A binder for the HTH merR-type domain-containing protein faces a surface of mixed chemistry. The helices at this site carry leucine, isoleucine and valine side chains close to lysines, arginines and glutamates. Covering nonpolar groups is generally favourable, but stripping water from a charge is costly unless a partner replaces it.

The target sequence is: MSSQTYSISDLSRELDITTRAIRFYEEQGLLSPERRGLERIYSARDKVSLKLILRGKRIGFSLAECRELIELYDPTGGNTKQLNSMLAKIAERRAQLEQQLLDIQQMQLELDTAEERCQQALAATLNKQNNNGH

The starting design, a 68-residue minibinder, is: MIKKFTKKREELIKEIRKLLKEIEKKSSIDDIKHFNFAFQLVPDFDGDESFLKDIEEALKELLKKLNQ

Folding the sequences together gives this model.
């Protein structure tokens, strides 16, 4: 039974990313396609690596953070180093997102205040124009 | 709210765990670091069954190579 393989266009279409991005991840050592003439042939492992990269970015991990976590894997002690490092990074990302939510809420309040001041100034200007017409 | 998993999804998860254990017995952990991390990042919703299938397929291919 033959192994599952993919072209760069197969992966680009399926994962909705550019071929340029796929080549960039290969340059970073994250993908190891075989060369068949002028074609790059990606394996099932390469497809999983791509999905891992995209998933990590969606959560807010950098590529460097993903590489670090991958290298921490050690099942001999129940993988405690990797799991604890993942929990710490998740807590940091959660705290950052919570602060961003608070900042957005404050910005909305500031916009409301600015809008009210602009409306009051406009009303005052229109009243002054009417009064100057004596 | 957490959705109930299909029987097919639960079977995929069980098979992936079995494959990971078999590969760890036969080789160094360097061979599976990417797959173990990928499996930990699979969320619990229907849209990721394809990621589980991709992980299973890649692990089967790795195990086949190790048995040669």
């Amino acid at each position: 039974m033959s192994s599952q393989t993919y072209s760069i266009s197969d992966l680009s279409r399926e994962l909705d990313i550019t071929t340029r991005a796929i080549r960039f991840y290969e340059e970073q050592g994250l993908l190891s396609p075989e060369r068949r003439g002028l074609e790059r042939i990606y394996s099932a492992r390469d497809k999983v690596s791509l999905k891992l990269i995209l998933r990590g970015k969606r959560i807010g991990f950098s590529l460097a953070e993903c590489r670090e976590l991958i290298e921490l894997y050690d099942p001999t002690g129940g993988n405690t180093k990797q799991l604890n490092s993942m929990l710490a990074k998740i807590a940091e990302r959660r705290a950052q997102l919570e602060q961003q939510l608070l900042d957005i809420q404050q910005m909305q309040l500031e916009l409301d205040t600015a809008e009210e001041r602009c409306q009051q100034a406009l009303a005052a200007t229109l009243n002054k124009q009417n009064n100057n017409g004596h | 709210m957490i959705k109930k998993f299909t029987k097919k999804r639960e079977e995929l998860i069980k098979e992936i765990r079995k494959l990971l254990k078999e590969i760890e017995k036969k080789s160094s952990i360097d061979d599976i670091k990417h797959f173990n991390f990928a499996f930990q990042l699979v969320p619990d919703f229907d849209g990721d069954e394809s990621f589980l299938k991709d992980i299973e397929e890649a692990l089967k291919e790795l195990l086949k190579k190790l048995n040669q």

All structures and binding outcomes here come from computed models of the interface, and none is measured. The binder initially meets the target mainly through its second and third helices and the loop between them. Each new design is made from the best design so far and compared with it.

Binding is first evaluated for I32T with V42N, a pair predicted to hurt it severely. In the starting binder, Ile32 on helix 2 rests against target Tyr73, while Val42 in the loop only grazes target Arg55. Both edits replace hydrocarbon with polar groups, which may weaken packing at the interface or within the binder. The variant cannot be placed reliably on the target, so the cause stays uncertain, and the starting design is retained.

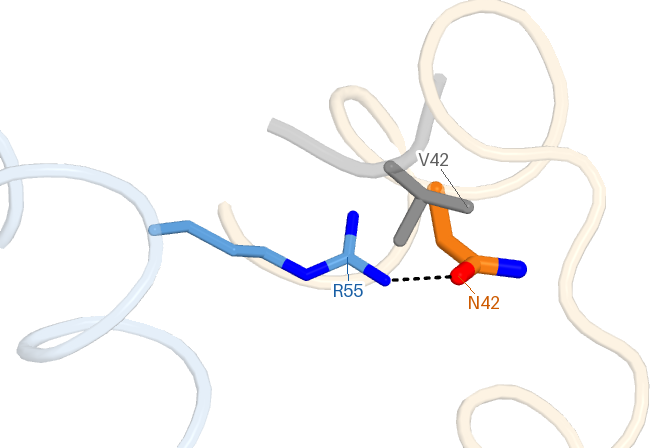
The V42N edit is shown near target Arg55, with the old side chain in gray, the new one in orange and the target in blue. These views use one predicted model apiece and draw its polar contacts as dashes; the description keeps to bonds found in a majority of the models.

Under H34F with E56I, interaction with the target is expected to be favoured. On binder helix 2, His34 contacts only target Arg45, whereas Phe34 also reaches Val48, Ser49 and Leu52. Binder position 56, on helix 3, makes no consistent contact before or after. A nonpolar ring covering a largely nonpolar patch is the likelier explanation, although neither edit is tested alone. Both are carried forward.

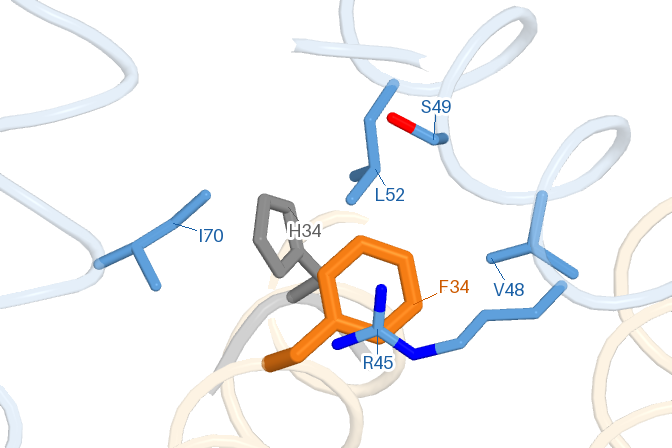
The H34F edit is shown with target Arg45, Val48, Ser49, Leu52 and Ile70.

Judged against the best design so far, F37L has a looser predicted hold. Phe37 on binder helix 2 spans target Leu52, Leu69, Ile70 and Met86, but leucine keeps only Ile70. The salt bridge from binder Lys33 to target Glu71 also disappears. Since both side chains are hydrophobic, the reach and shape of the ring probably matter here. Phe37 stays.

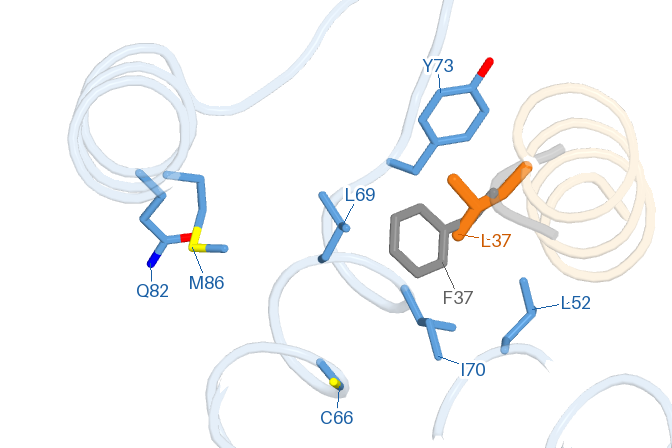
The F37L edit is shown among target residues including Leu52, Leu69, Ile70 and Met86.

With D31N and F34V, the modelled hold loosens sharply. Asparagine lacks the charge with which binder Asp31 pairs with target Arg45, and valine is probably too short to cover the patch beneath binder Phe34. No dependable model of the complex emerges to show which loss matters more, and both edits are dropped.

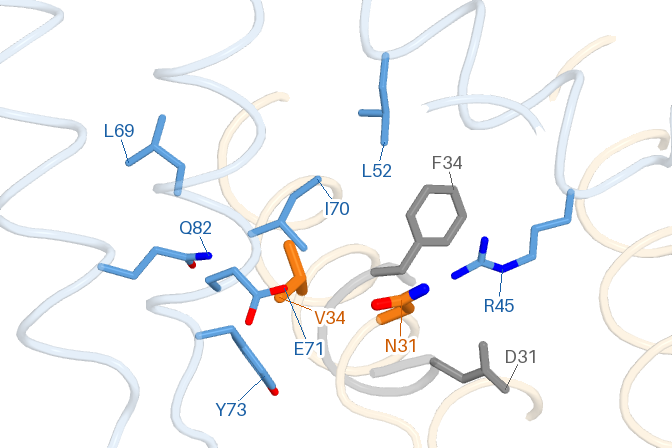
The F34V and D31N edits are laid onto the earlier pose, with target residues including Arg45, Leu52 and Ile70.

The next change is F34I with N36S, and its computed effect is a much looser hold. Binder Ile34 keeps target Ser49 and Leu52 and adds Ile70, but gives up Arg45 and Val48. Binder Ser36 still touches target Tyr73, without the hydrogen bond that Asn36 makes, and the salt bridge from binder Asp31 to target Arg45 is lost. A branched side chain may substitute poorly for a flat ring, though either edit could be responsible. Neither is kept.

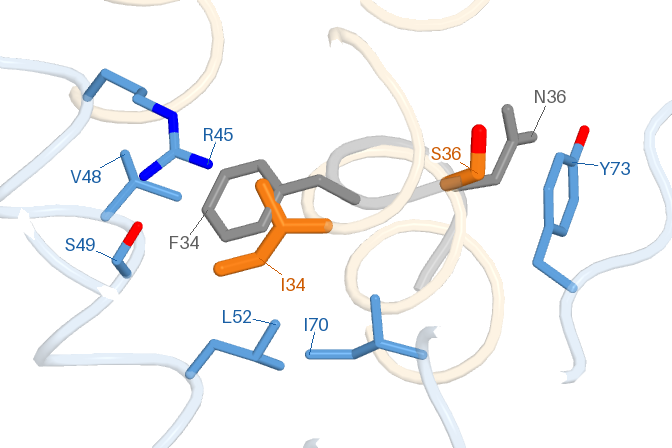
The F34I and N36S edits are shown with target Arg45, Val48, Ser49, Leu52, Ile70 and Tyr73.

Binding is next evaluated for K33W with F37V, which is predicted to hurt it greatly. Binder Lys33 lies along target Ile70, Glu71 and Tyr73, engaging both the charge and the backbone of Glu71. Tryptophan cannot form that salt bridge, and valine at binder position 37 is smaller even than leucine. These explanations remain inferences because the variant's placement is uncertain, and the pair is set aside.

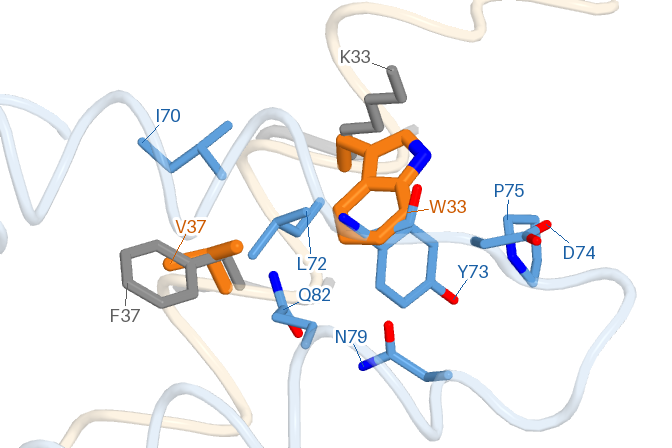
The K33W and F37V edits are laid onto the earlier pose, with target residues including Ile70, Tyr73 and Gln82.

Under L41M, interaction is expected to be favoured. Leu41 on binder helix 2 touches only target Leu52, while methionine extends to Arg55 and Ile59 as well. Its longer, unbranched chain appears to reach nonpolar surface that leucine cannot. The edit joins H34F and E56I in the best design so far.

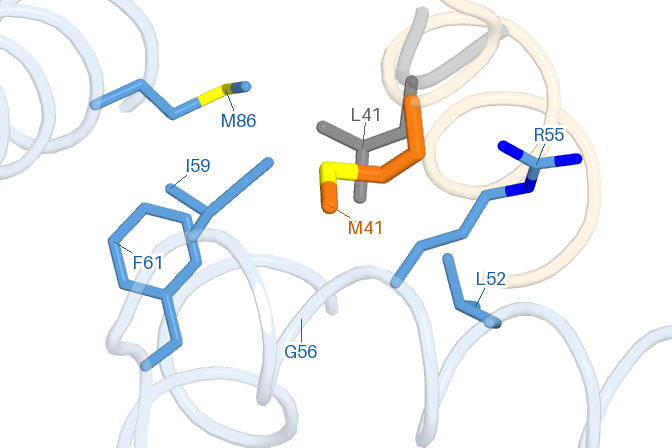
The L41M edit is shown with target residues including Leu52, Arg55 and Ile59.

Judged against that design, E24R has a looser predicted hold. Glu24 on binder helix 1 only brushes target Tyr73, and arginine finds no lasting partner. Elsewhere, binder Ile32 loses target Tyr73 and binder Lys33 loses target Ile70, so the cost may be indirect. The edit is not adopted here.

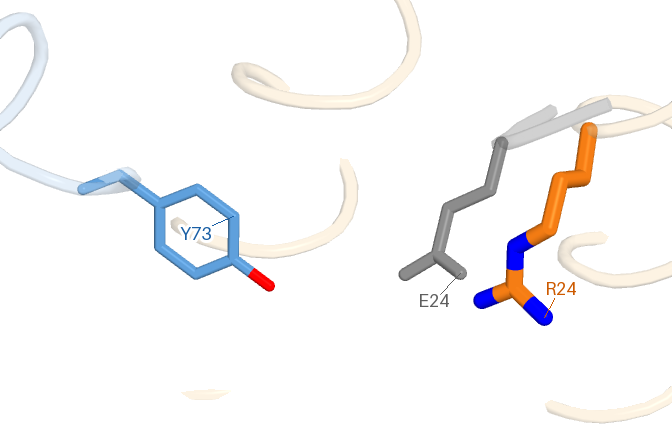
The E24R edit is shown with target Tyr73.

With E57F, the modelled hold is essentially unchanged. At this position on binder helix 3, glutamate and phenylalanine both lie against target Gln4 and Ala44. The ring apparently finds little extra to bury, and Glu57 is retained.

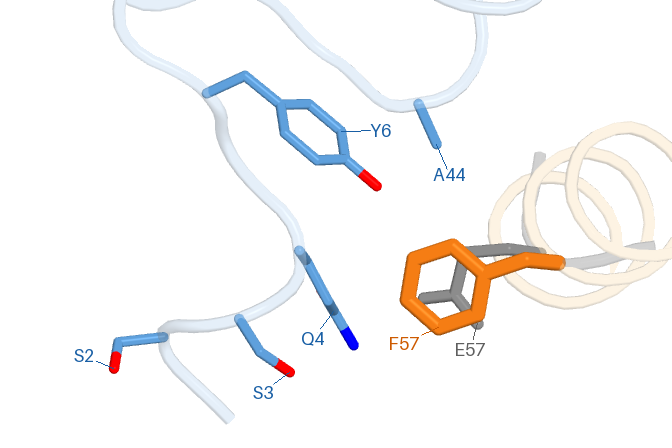
The E57F edit is shown with target residues including Gln4, Tyr6 and Ala44.

The change N36G with L62D gives a computed hold that is neither clearly tighter nor looser. Glycine on binder helix 2 gives up the hydrogen bond to target Tyr73, which binder Gln40 now touches. On binder helix 3, Asp62 forms a salt bridge with target Arg45, where leucine has no regular contact. Gains and losses may cancel, and the best design so far stands.

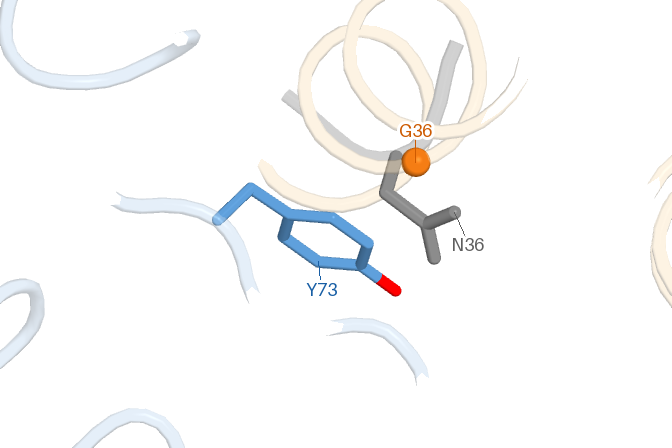
The N36G edit is shown with target Tyr73.

When binding is evaluated for M41W with F51E, the prediction is a large loss. Binder Trp41 keeps the contacts of methionine and adds target Phe61, Leu69 and a backbone hydrogen bond with Arg55. On binder helix 3, Phe51 covers target Val48, Lys51 and Arg55, whereas Glu51 forms salt bridges with the basic pair and leaves Val48. Added contacts thus need not help. Exposed salt bridges may repay little of the lost nonpolar burial, or tryptophan may crowd its site. Both edits are discarded.

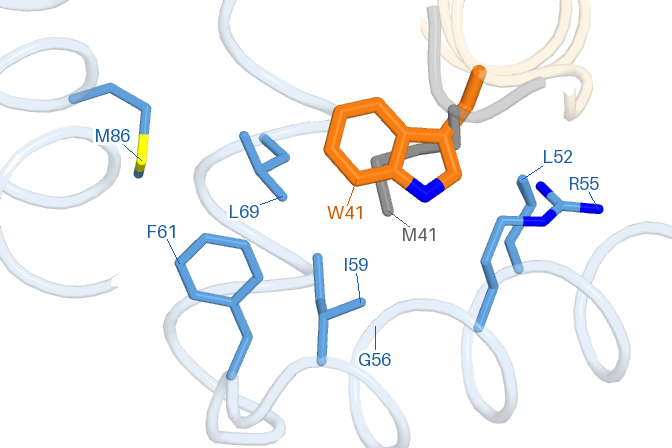
The M41W edit is shown with target residues including Leu52, Arg55, Ile59, Phe61 and Leu69.

Under E24R with N36G, interaction is expected to be favoured. Binder Arg24 now rests against target Pro75 and hydrogen-bonds to its backbone. Binder Gly36 again has little contact with target Tyr73, which meets binder Gln40. Because E24R alone is unfavourable, and N36G is neutral alongside L62D, the edits may depend on each other. Perhaps removing the asparagine side chain lets the binder settle with arginine in reach of this target loop, although N36G is never tested alone. Both are carried forward.

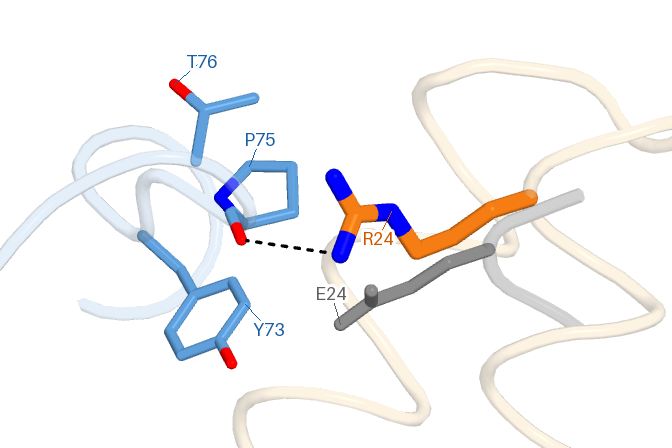
The E24R edit is shown with target Tyr73, Pro75 and Thr76.

Judged against this new design, K21E has about the same predicted hold. Neither lysine nor glutamate at this position on binder helix 1 keeps contact with the target, which probably explains why reversing the charge matters so little. Lys21 stays.

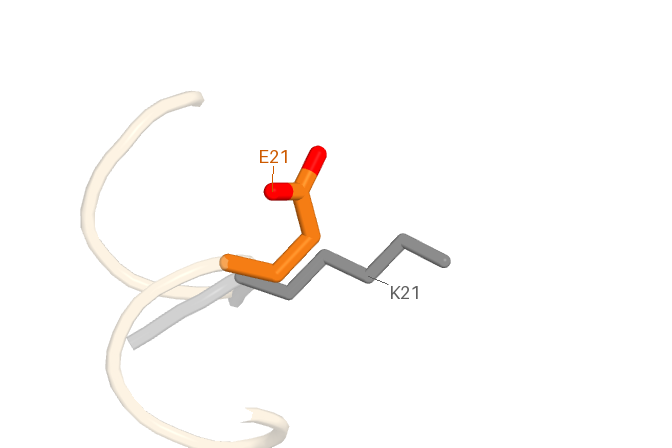
The K21E edit is shown with no target residue close enough to be drawn.

With K33Q and D54T, the modelled hold loosens greatly. Binder Lys33 hydrogen-bonds to the backbone of target Glu71. Binder Asp54 on helix 3 forms salt bridges with target Lys47 and Lys51, despite the like charge of target Glu14 nearby. Threonine would remove that repulsion but also the bridges, plausibly a poor trade. The variant has no trustworthy placement, the two effects cannot be separated, and neither edit is kept.

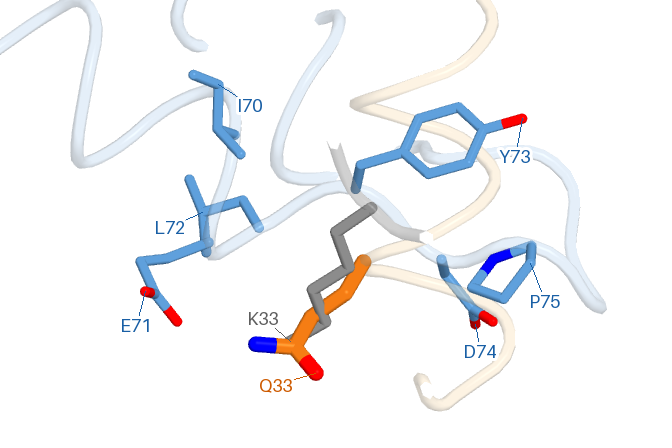
The K33Q edit is laid onto the earlier pose, with target residues including Ile70, Glu71 and Tyr73.

For the change F34W with A58M, the computed effect is a far looser hold. Phe34 already fits against the target helix bearing Val48 and Leu52, and Ala58 on binder helix 3 sits against target Ala44 and Arg45. Enlarging either may push the helices apart, but the model is too uncertain to show this. The pair is rejected.

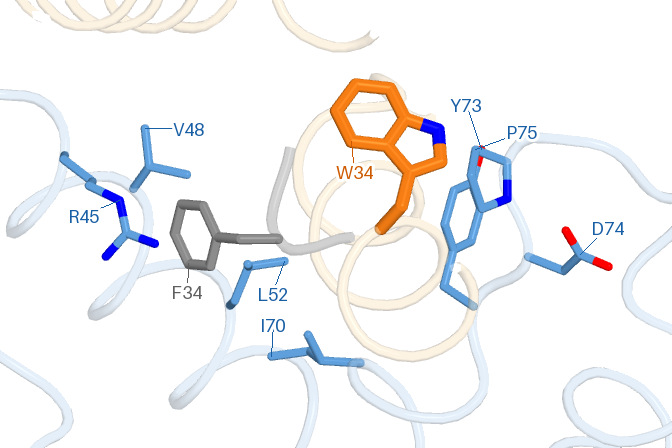
The F34W edit is laid onto the earlier pose, with target residues including Arg45, Val48 and Leu52.

Binding is evaluated for S50Y with A58Y, which is predicted to hurt it severely. On binder helix 3, bulky rings replace Ser50, a hydrogen-bond partner of target Lys51, and the closely apposed Ala58. Again no reliable arrangement emerges. Crowding at position 58 would fit both the methionine and tyrosine designs, though each includes another edit. Both small residues are retained.

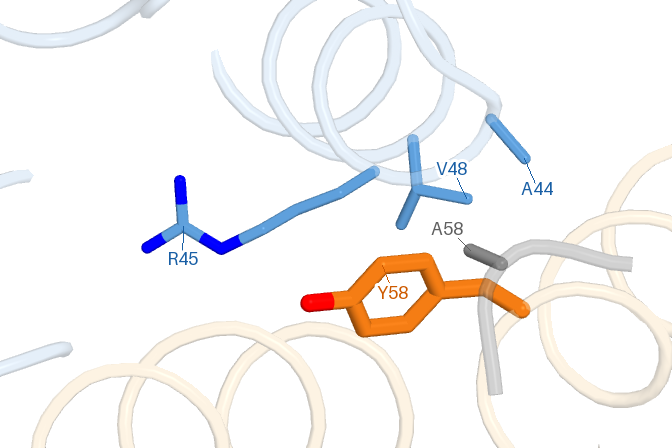
The A58Y edit is shown with target Ala44, Arg45 and Val48.

The best design overall carries E24R, H34F, N36G, L41M and E56I. It is predicted to bind far better than the starting design, and its interface is modelled with confidence.

Its sequence is: MIKKFTKKREELIKEIRKLLKEIRKKSSIDDIKFFGFAFQMVPDFDGDESFLKDIIEALKELLKKLNQ

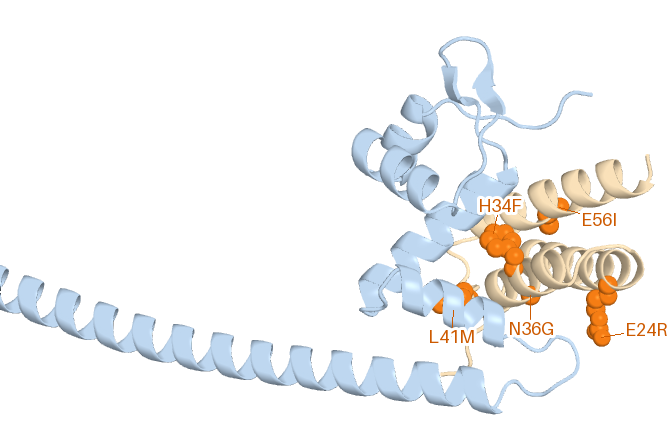
The final complex is shown with the target in pale blue, the binder in pale orange and the side chains that differ from the start as orange spheres.

The predictions favour a nonpolar centre built around target Leu52. On the binder, this means Phe34 reaching toward target Val48, Phe37 toward target Leu69 and Ile70, and flexible Met41, which in the final model meets target Leu52 and Met86. Binder Phe51 covers the same region from helix 3. Single edits support the choices at positions 37 and 41, while the evidence at 34 and 51 comes from pairs.

Around this centre, the favoured design matches the target's positive charges with aspartates, setting binder Asp31 against target Arg45, Asp48 against Arg55, and Asp54 against Lys47 and Lys51. Binder Lys33 and Arg24 hydrogen-bond to the target backbone, with Arg24 favoured only in the company of Gly36. The predictions argue against shrinking Phe37 and, less certainly, against replacing the other central rings, making positions 32 and 42 polar, neutralizing the charged contacts, or adding bulk at binder positions 50 and 58.